Q: The target here is a winged helix family transcriptional regulator from Actinomycetes, and its binding site displays the protein's only tryptophan, on a loop. What faces it?

A: A nanobody, and the tryptophan is a natural place for aromatic side chains to pack. Around it lie several arginines, which suit acids, and threonines, which suit hydrogen-bonding groups. Everything said here about structure or binding comes from a prediction model, not from measurement, and real binding may differ.

Q: Here are the sequences, each numbered sequentially from its first residue.
Target: MDAVRHEVGVRDTRVDPTPTEFRLLATLMAASGGILRRRELVRAAWPEGARVHDNTLDQYLTRLRRKLREAGSDRTISTARGVGHRLT
Starting nanobody: QVQLVESGGGLVQAGGSLRLSCAASGFTSRIDNMYWYRQAPGKEREWVAAIDTEDGITEYADSVKGRFTISRDNAKNTVYLQMNSLKPEDTAVYYCYVRGIRQYWGQGTQVTVSA

Predicted structure:
Amino acid sequence: MDAVRHEVGVRDTRVDPTPTEFRLLATLMAASGGILRRRELVRAAWPEGARVHDNTLDQYLTRLRRKLREAGSDRTISTARGVGHRLT
Amino acid sequence: QVQLVESGGGLVQAGGSLRLSCAASGFTSRIDNMYWYRQAPGKEREWVAAIDTEDGITEYADSVKGRFTISRDNAKNTVYLQMNSLKPEDTAVYYCYVRGIRQYWGQGTQVTVSA
């Protein structure tokens, strides 16, 4: 979990991940570049039973990509066509 | 001390409306989503609705979509659940829930919808 704080920083609230964004990024980091499917990301970041539409997940990933860029990270969240998402 | 306090429950006839409130206090770390869950007698607790308190993204369970509306007042650290067209199957204890560093549940508010 400290790796997530290192990756995006915690001094600038525009760059700080929200709790849900934090769990998404932590899950992507734990996969070590492996591809995670939507269901896996939702299960990791949202509480039991919550519905998360595709566009909602996409909005969180977009926010997280912006925060990675603004924090100066050389990593990004990429989409593997027809498979899922990963941190590269 | 972290607290989530629900209010607004009561007895209402089918077709009626109620507005629930959840006031959040004592949080020292950032929170983004606030949730409503409900539990009917003899059933498992089920998710009802969510709102992202930073940008207002909402989600609803299929069973309440179109009848319930979740909203927020960030100045009061409060979220609301407007429940319209209530049905007897909406009878439950309604709980507010936050997942930040830790998980926090309110004590619940009873909603009873009579036929």
The starting design is the first parent, and a variant replaces it only if predicted to bind better. Trial 1 makes two substitutions in CDR1, N33D and Y35R. Would the variant outcompete the parent for the target?

A: No, it would plausibly lose by a wide margin. In the parent, binder N33 hydrogen-bonds to target T20 and Y60, while binder Y35 packs on W46 and P47. The model finds no reliable placement for the variant, so its new contacts can't be read. Arginine probably makes a poor substitute for an aromatic ring against W46, but the two changes aren't separated.

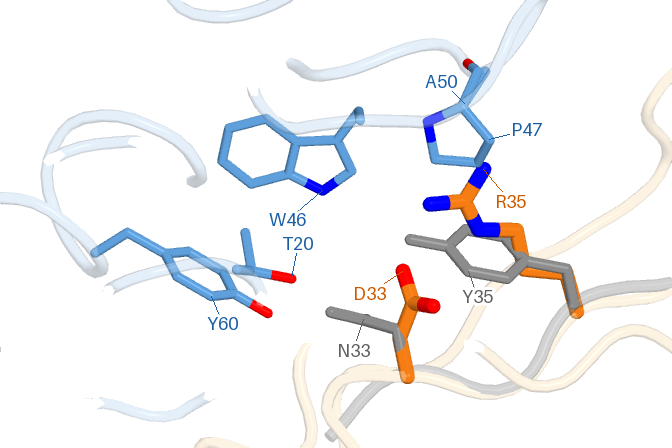
Trial 1, N33D and Y35R near target T20, W46, P47 and Y60, with the old side chains gray, the new ones orange and the target's residues blue. Each close-up shows one of several predicted models, with close polar atoms joined by dashes; the description keeps to bonds found in a majority of the models.

Q: The parent is unchanged. Trial 2 pairs Y35R with Y97P, in CDR3. Does this strengthen the binding of the binder to the target?

A: No, binding is predicted to get weaker. Y35 and Y97 both pack on P47 in the parent, and Y35 also covers W46. In the variant the binder sits differently: R35 forms a salt bridge with target D16, and P97 has no lasting contact. The new charge pair probably doesn't repay the loss of two aromatic rings.

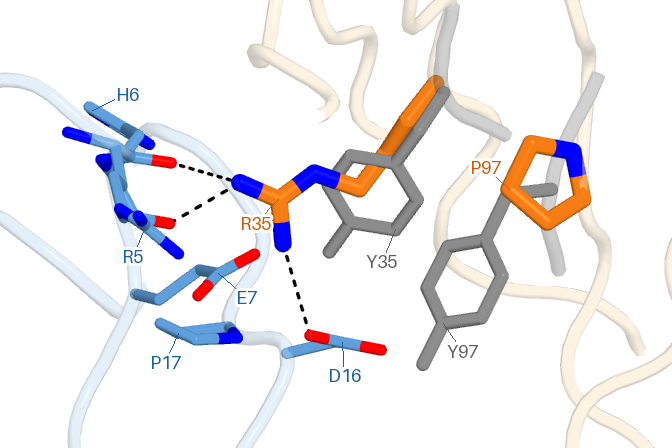
Trial 2, Y35R and Y97P near target E7, D16 and P17, with the old binder laid onto the new pose.

Q: The same parent goes into trial 3, with D32K in CDR1 and I57H in CDR2. Is the variant an improvement over the parent?

A: No, it's predicted to be a large step backward. The D32 side chain hydrogen-bonds to T18 and T20, including T20's backbone, and packs around P19. I57 packs on T56 and Q59 of a target helix. The variant has no dependable modelled pose. Reversing the charge at 32 may upset that network, though I57H could share the blame.

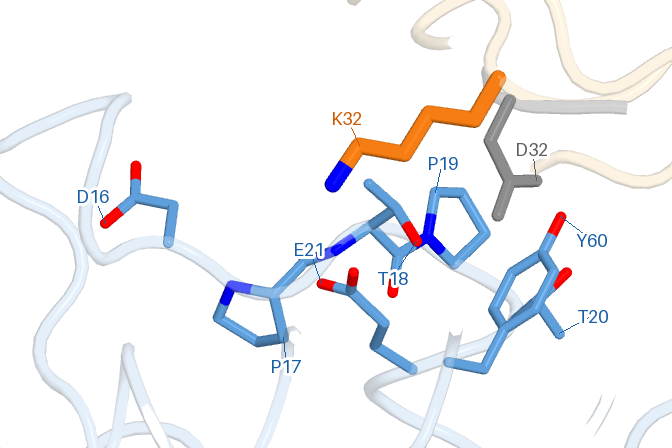
Trial 3, D32K near target T18, P19 and T20, laid onto the parent's pose.

Q: The parent stays. Consider D32P with G100A, the latter in CDR3. Does trial 4 raise, lower, or preserve binding to the target?

A: It lowers it, by a large predicted margin. D32 again gives up its hydrogen bonds to T18 and T20, which proline's side chain cannot make. G100 only grazes P19 and R23 in the parent, so less seems to be at stake there. The variant's own pose is too uncertain to interpret, and the pair is tested only together.

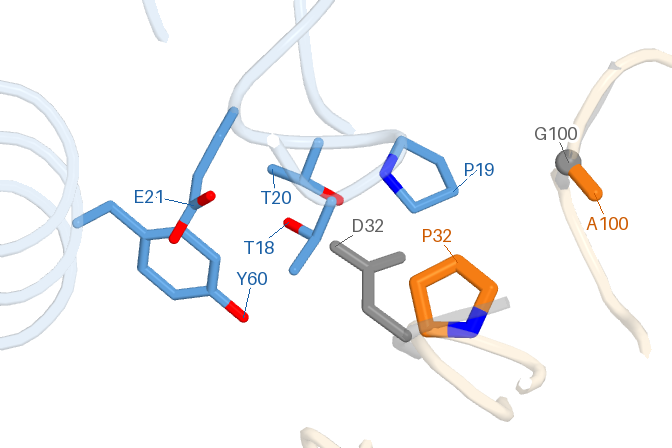
Trial 4, D32P and G100A near target T18, P19 and T20, laid onto the parent's pose.

Q: Against that same parent, state how the D32L and E59T substitutions of trial 5 alter the interaction between the binder and the target.

A: The interaction is greatly diminished, according to the model. Besides the D32 contacts, this trial disturbs E59 in CDR2, whose side chain hydrogen-bonds to H53 and T56 and packs on V52 and H53. No trustworthy pose emerges. Leucine has no polar group to bond with the threonines, which may contribute, but threonine at 59 is also a shorter, uncharged replacement.

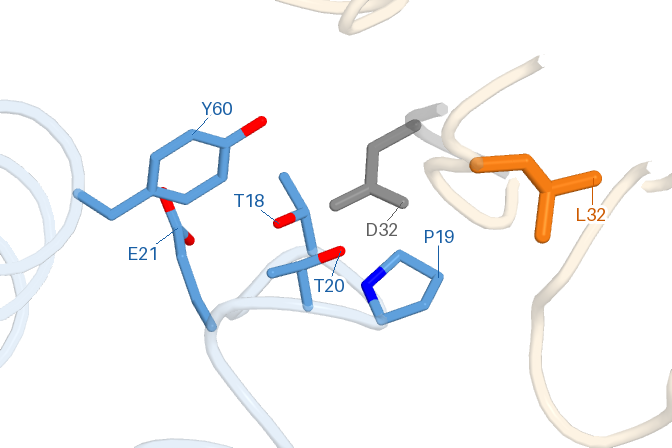
Trial 5, D32L near target T18, P19 and T20, laid onto the parent's pose.

Q: Trial 6 keeps D32L but joins it to E59Y, on the unchanged parent. Would this variant outcompete the parent?

A: Plausibly not; it is expected to lose heavily. The same parent contacts are at risk: D32 with T18, P19 and T20, and E59 with V52, H53 and T56. Once more the model can't place the binder convincingly. Tyrosine lacks glutamate's negative charge, which may matter beside H53. Since D32L is common to both trials, neither one isolates position 59.

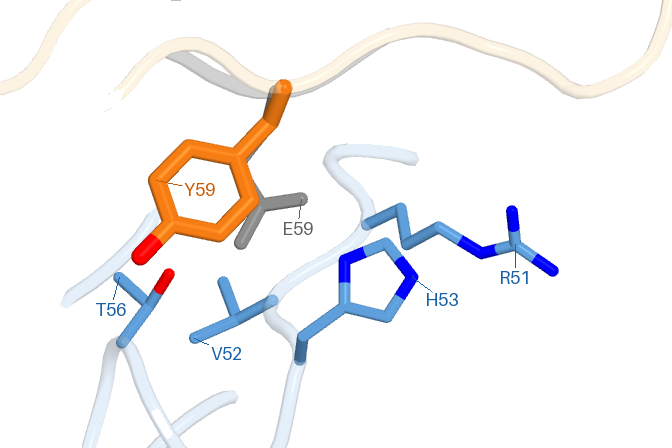
Trial 6, E59Y near target V52, H53 and T56, laid onto the parent's pose.

Q: With the parent still in place, trial 7 combines N33A in CDR1 with R99E in CDR3. Does that strengthen binding?

A: No, binding is predicted to become much weaker. N33 bonds to T20 and Y60. R99 packs on target R23 despite their like charges, and its side chain hydrogen-bonds to W46's backbone. An acid near R23 sounds sensible, yet no firm pose results. Alanine cannot replace the asparagine's hydrogen bonds, a possible cause that this pairing leaves unproven.

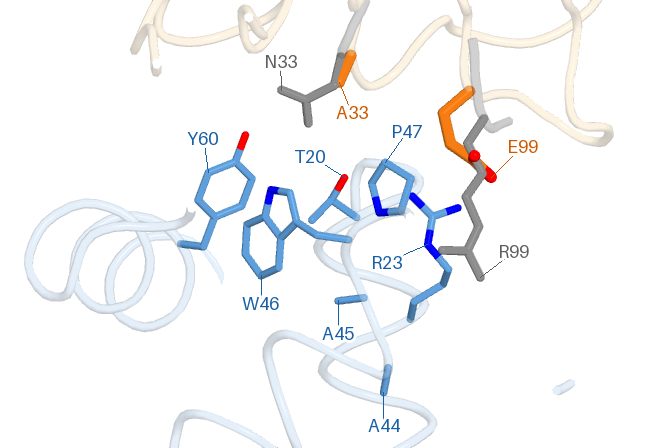
Trial 7, N33A and R99E near target T20, R23, W46 and Y60, laid onto the parent's pose.

Q: The parent carries over. Is the trial 8 variant, with R30N in CDR1 and G100R in CDR3, an improvement?

A: No, it's a predicted step backward. The R30 side chain hydrogen-bonds to the backbone of T13 and D16 and packs on T18, though it also sits near the like-charged K67. N30 keeps no lasting contact, probably because it is shorter. R100 merely brushes R23. Elsewhere, D55 gains packing on R63, but R99 loses its bond to W46's backbone.

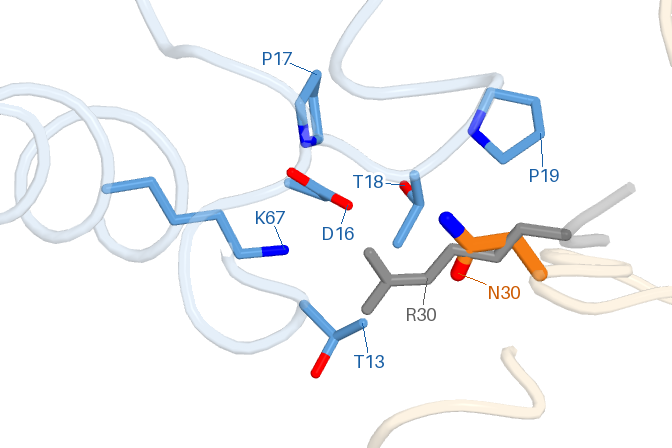
Trial 8, R30N near target T13, D16, T18 and K67.

Q: The parent is still the starting design. Consider S29G in CDR1 with R99D in CDR3. Does trial 9 raise, lower, or preserve binding?

A: It raises it, the model predicts. D99 forms a salt bridge with R23, and its backbone hydrogen-bonds to the same residue. The likely reason is that opposite charges replace like ones. Binder D32 also gains a salt bridge with R23 while giving up its T18 contacts, and D55 packs on R63. Residue 29 touches nothing steadily before or after, so the contacts point to R99D without proving it.

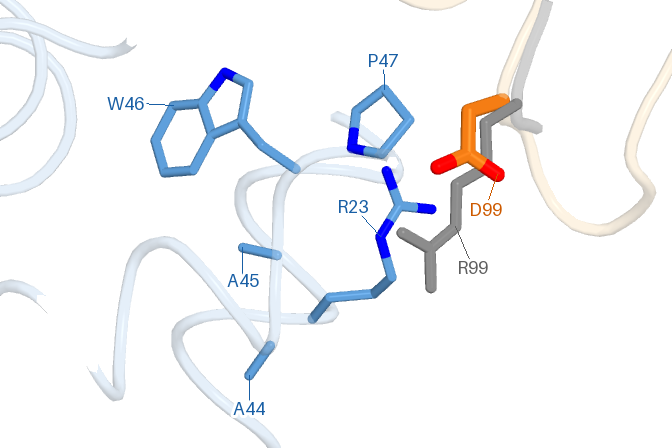
Trial 9, R99D near target R23, W46 and P47.

Q: The S29G and R99D variant becomes the parent. State how trial 10's D55G and Y97F alter the interaction.

A: The interaction is enhanced, by prediction. G55 loses the salt bridge and packing that D55 had with R63, while F97 keeps the packing on P47. Binder D52 still pairs with R63, which may make D55 dispensable. Elsewhere, V2 and F27 now pack on target E7 and T28 joins it backbone to backbone, whereas R30 drops its bonds to T13 and D16 and moves away from K67. Neither substitution can be credited alone.

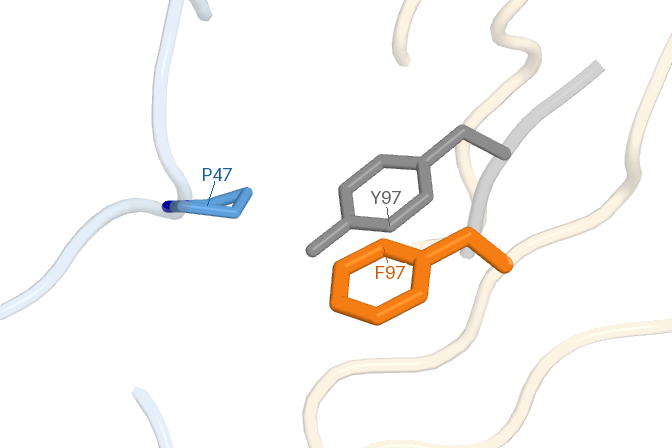
Trial 10, Y97F near target P47.

Q: D55G and Y97F are carried forward in the parent. Trial 11 adds I57D in CDR2 and R102M in CDR3. Would this variant outcompete the parent?

A: No, it would plausibly lose by a wide margin. I57 packs on T56 and Q59, and a charged aspartate probably suits that contact poorly. R102 lies near the like-charged R5, so removing its charge might have been expected to help. The model offers no settled pose, and the separate effects remain unknown.

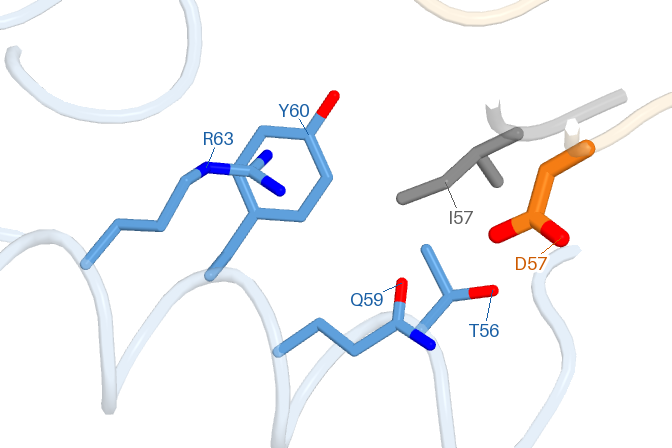
Trial 11, I57D near target T56, Q59, Y60 and R63.

Q: The parent holds. Trial 12 tries I57H with G100F. Does it strengthen the binding?

A: No, binding is expected to weaken greatly. I57 covers T56 and Q59 in the parent, and G100's backbone hydrogen-bonds to R23. The variant's position can't be modelled with confidence. Histidine is more polar than isoleucine and may pack less well here, but a bulky phenylalanine replacing glycine is an equally open explanation.

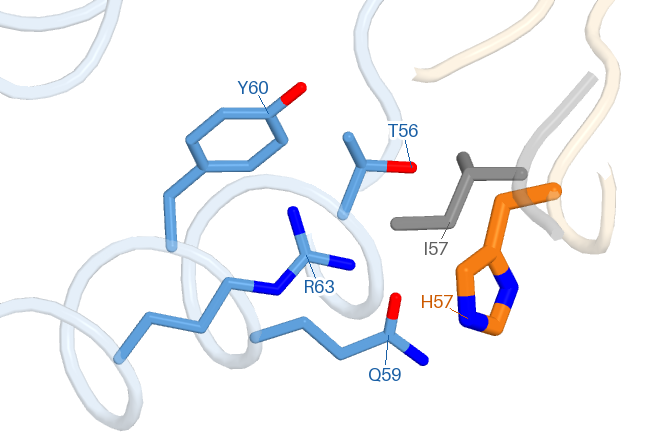
Trial 12, I57H near target T56, Q59, Y60 and R63.

Q: With the parent as before, is the trial 13 variant, G100M and Y104H, both in CDR3, an improvement?

A: Yes, a predicted improvement. M100 keeps the backbone hydrogen bond to R23 and adds packing on P19, a plausible benefit of its hydrophobic side chain. H104 retains Y104's hydrogen bond to E7 but not its packing. N33 gains a bond to T20 and R102's backbone gains one to E7, while V2 leaves E7. The two substitutions are not tested apart.

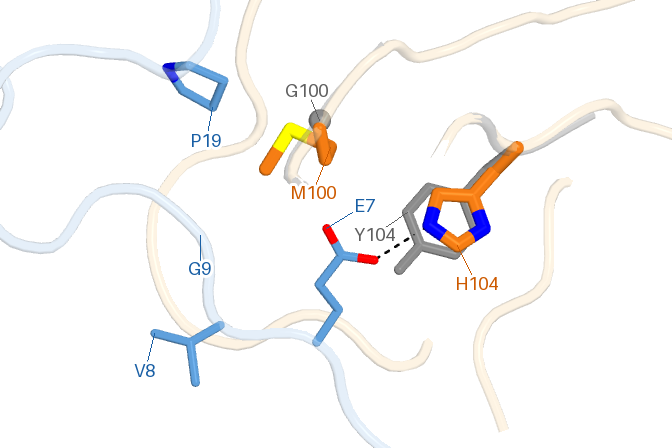
Trial 13, G100M and Y104H near target E7, V8, G9 and P19.

Q: G100M and Y104H join the parent. Consider Y35F with M100H. Does trial 14 raise, lower, or preserve binding?

A: It lowers it, with a large predicted drop. F35 still packs on W46 and P47, and H100 still packs on P19 but loses the backbone bond to R23. Backbone pairings from Q1 to R5 and G26 to E7 vanish, as does F27's packing on E7. These losses fit the direction, but the contacts don't fully explain the size.

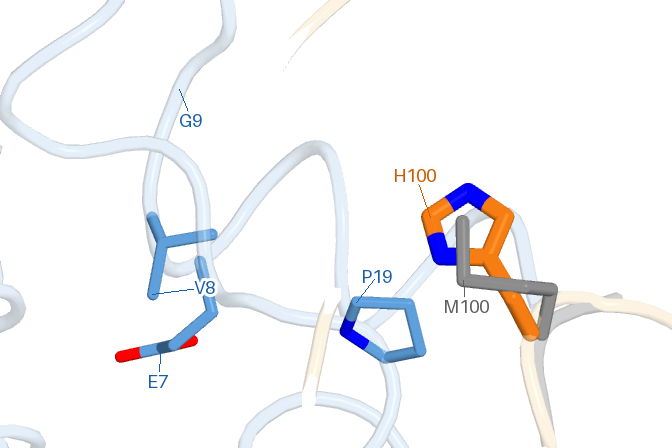
Trial 14, M100H near target E7, V8, G9 and P19.

Q: The parent remains. State how F27Q and R102H, in CDR1 and CDR3, alter the interaction in trial 15.

A: The interaction is strongly diminished in the prediction. F27's packing on E7 and R102's backbone bond to E7 both disappear. The binder shifts, and Q1, G26 and T28 lose their backbone pairings with R5 and E7. R30 regains a bond to D16's backbone and D32 one to T18, but K65 now nears the like-charged R51. Glutamine lacks phenylalanine's aromatic ring, perhaps one cause among several.

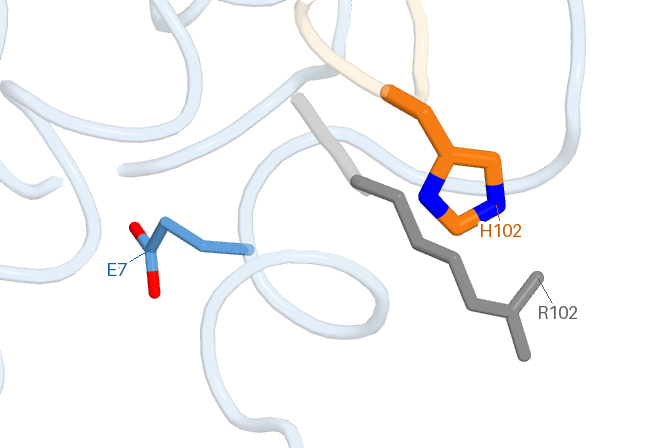
Trial 15, R102H near target E7.

Q: Again the parent is kept. Would trial 16, with D32G and D99N, outcompete it?

A: No, it is predicted to lose badly. D32 packs on P19 and its side chain bonds to T20, while D99 pairs with R23. Neither arrangement can be traced in the variant, whose pose is unreliable. Asparagine is uncharged and cannot keep the salt bridge, but glycine also strips away D32's side chain, so the cause stays shared.

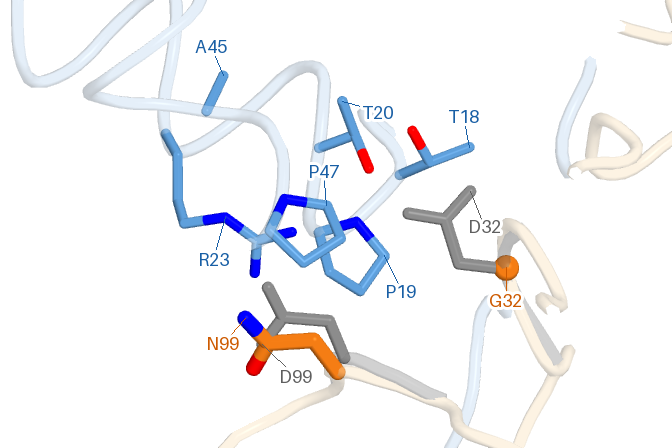
Trial 16, D32G and D99N near target P19, T20 and R23, laid onto the parent's pose.

Q: Which design stands at the end?

A: The trial 13 variant, predicted to bind far better than the start. It carries S29G, D55G, Y97F, R99D, G100M and Y104H.
Best design: QVQLVESGGGLVQAGGSLRLSCAASGFTGRIDNMYWYRQAPGKEREWVAAIDTEGGITEYADSVKGRFTISRDNAKNTVYLQMNSLKPEDTAVYYCFVDMIRQHWGQGTQVTVSA

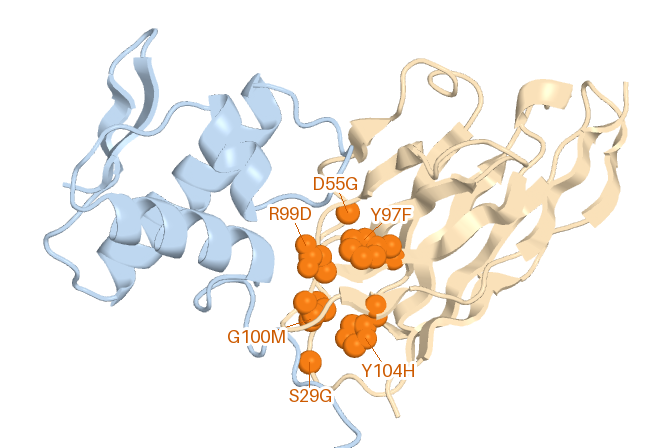
The whole final complex, with the target pale blue, the binder pale orange and the side chains that differ from the start shown as orange spheres.

Q: What, then, does this target want from a binder?

A: The predictions favor an acid at binder position 32, beside T18, P19 and T20: lysine, proline, leucine and glycine all fare much worse, though always with a partner substitution. They favor asparagine at 33, for T20 and Y60, and aromatic rings at 35 and 97, against W46 and P47. Phenylalanine is tolerated at 97; at 35 it keeps the packing, but its one trial fails alongside M100H.

Position 57 seems to need a hydrophobic side chain over T56 and Q59, since histidine and aspartate both do badly in pairs. Aspartate at 99 suits R23; glutamate and asparagine fail there, but only in company. Methionine at 100 appears to suit P19, whereas alanine, arginine, phenylalanine and histidine all appear in losing pairs. Glutamate at 59 is best kept for H53 and T56, with its own effect unproven.

Along E7, the binder's backbone and F27 do much of the work, so changes that shift this edge look risky. Above all, avoid placing positive charge against R23, or trading the rings over W46 and P47 for arginine or proline.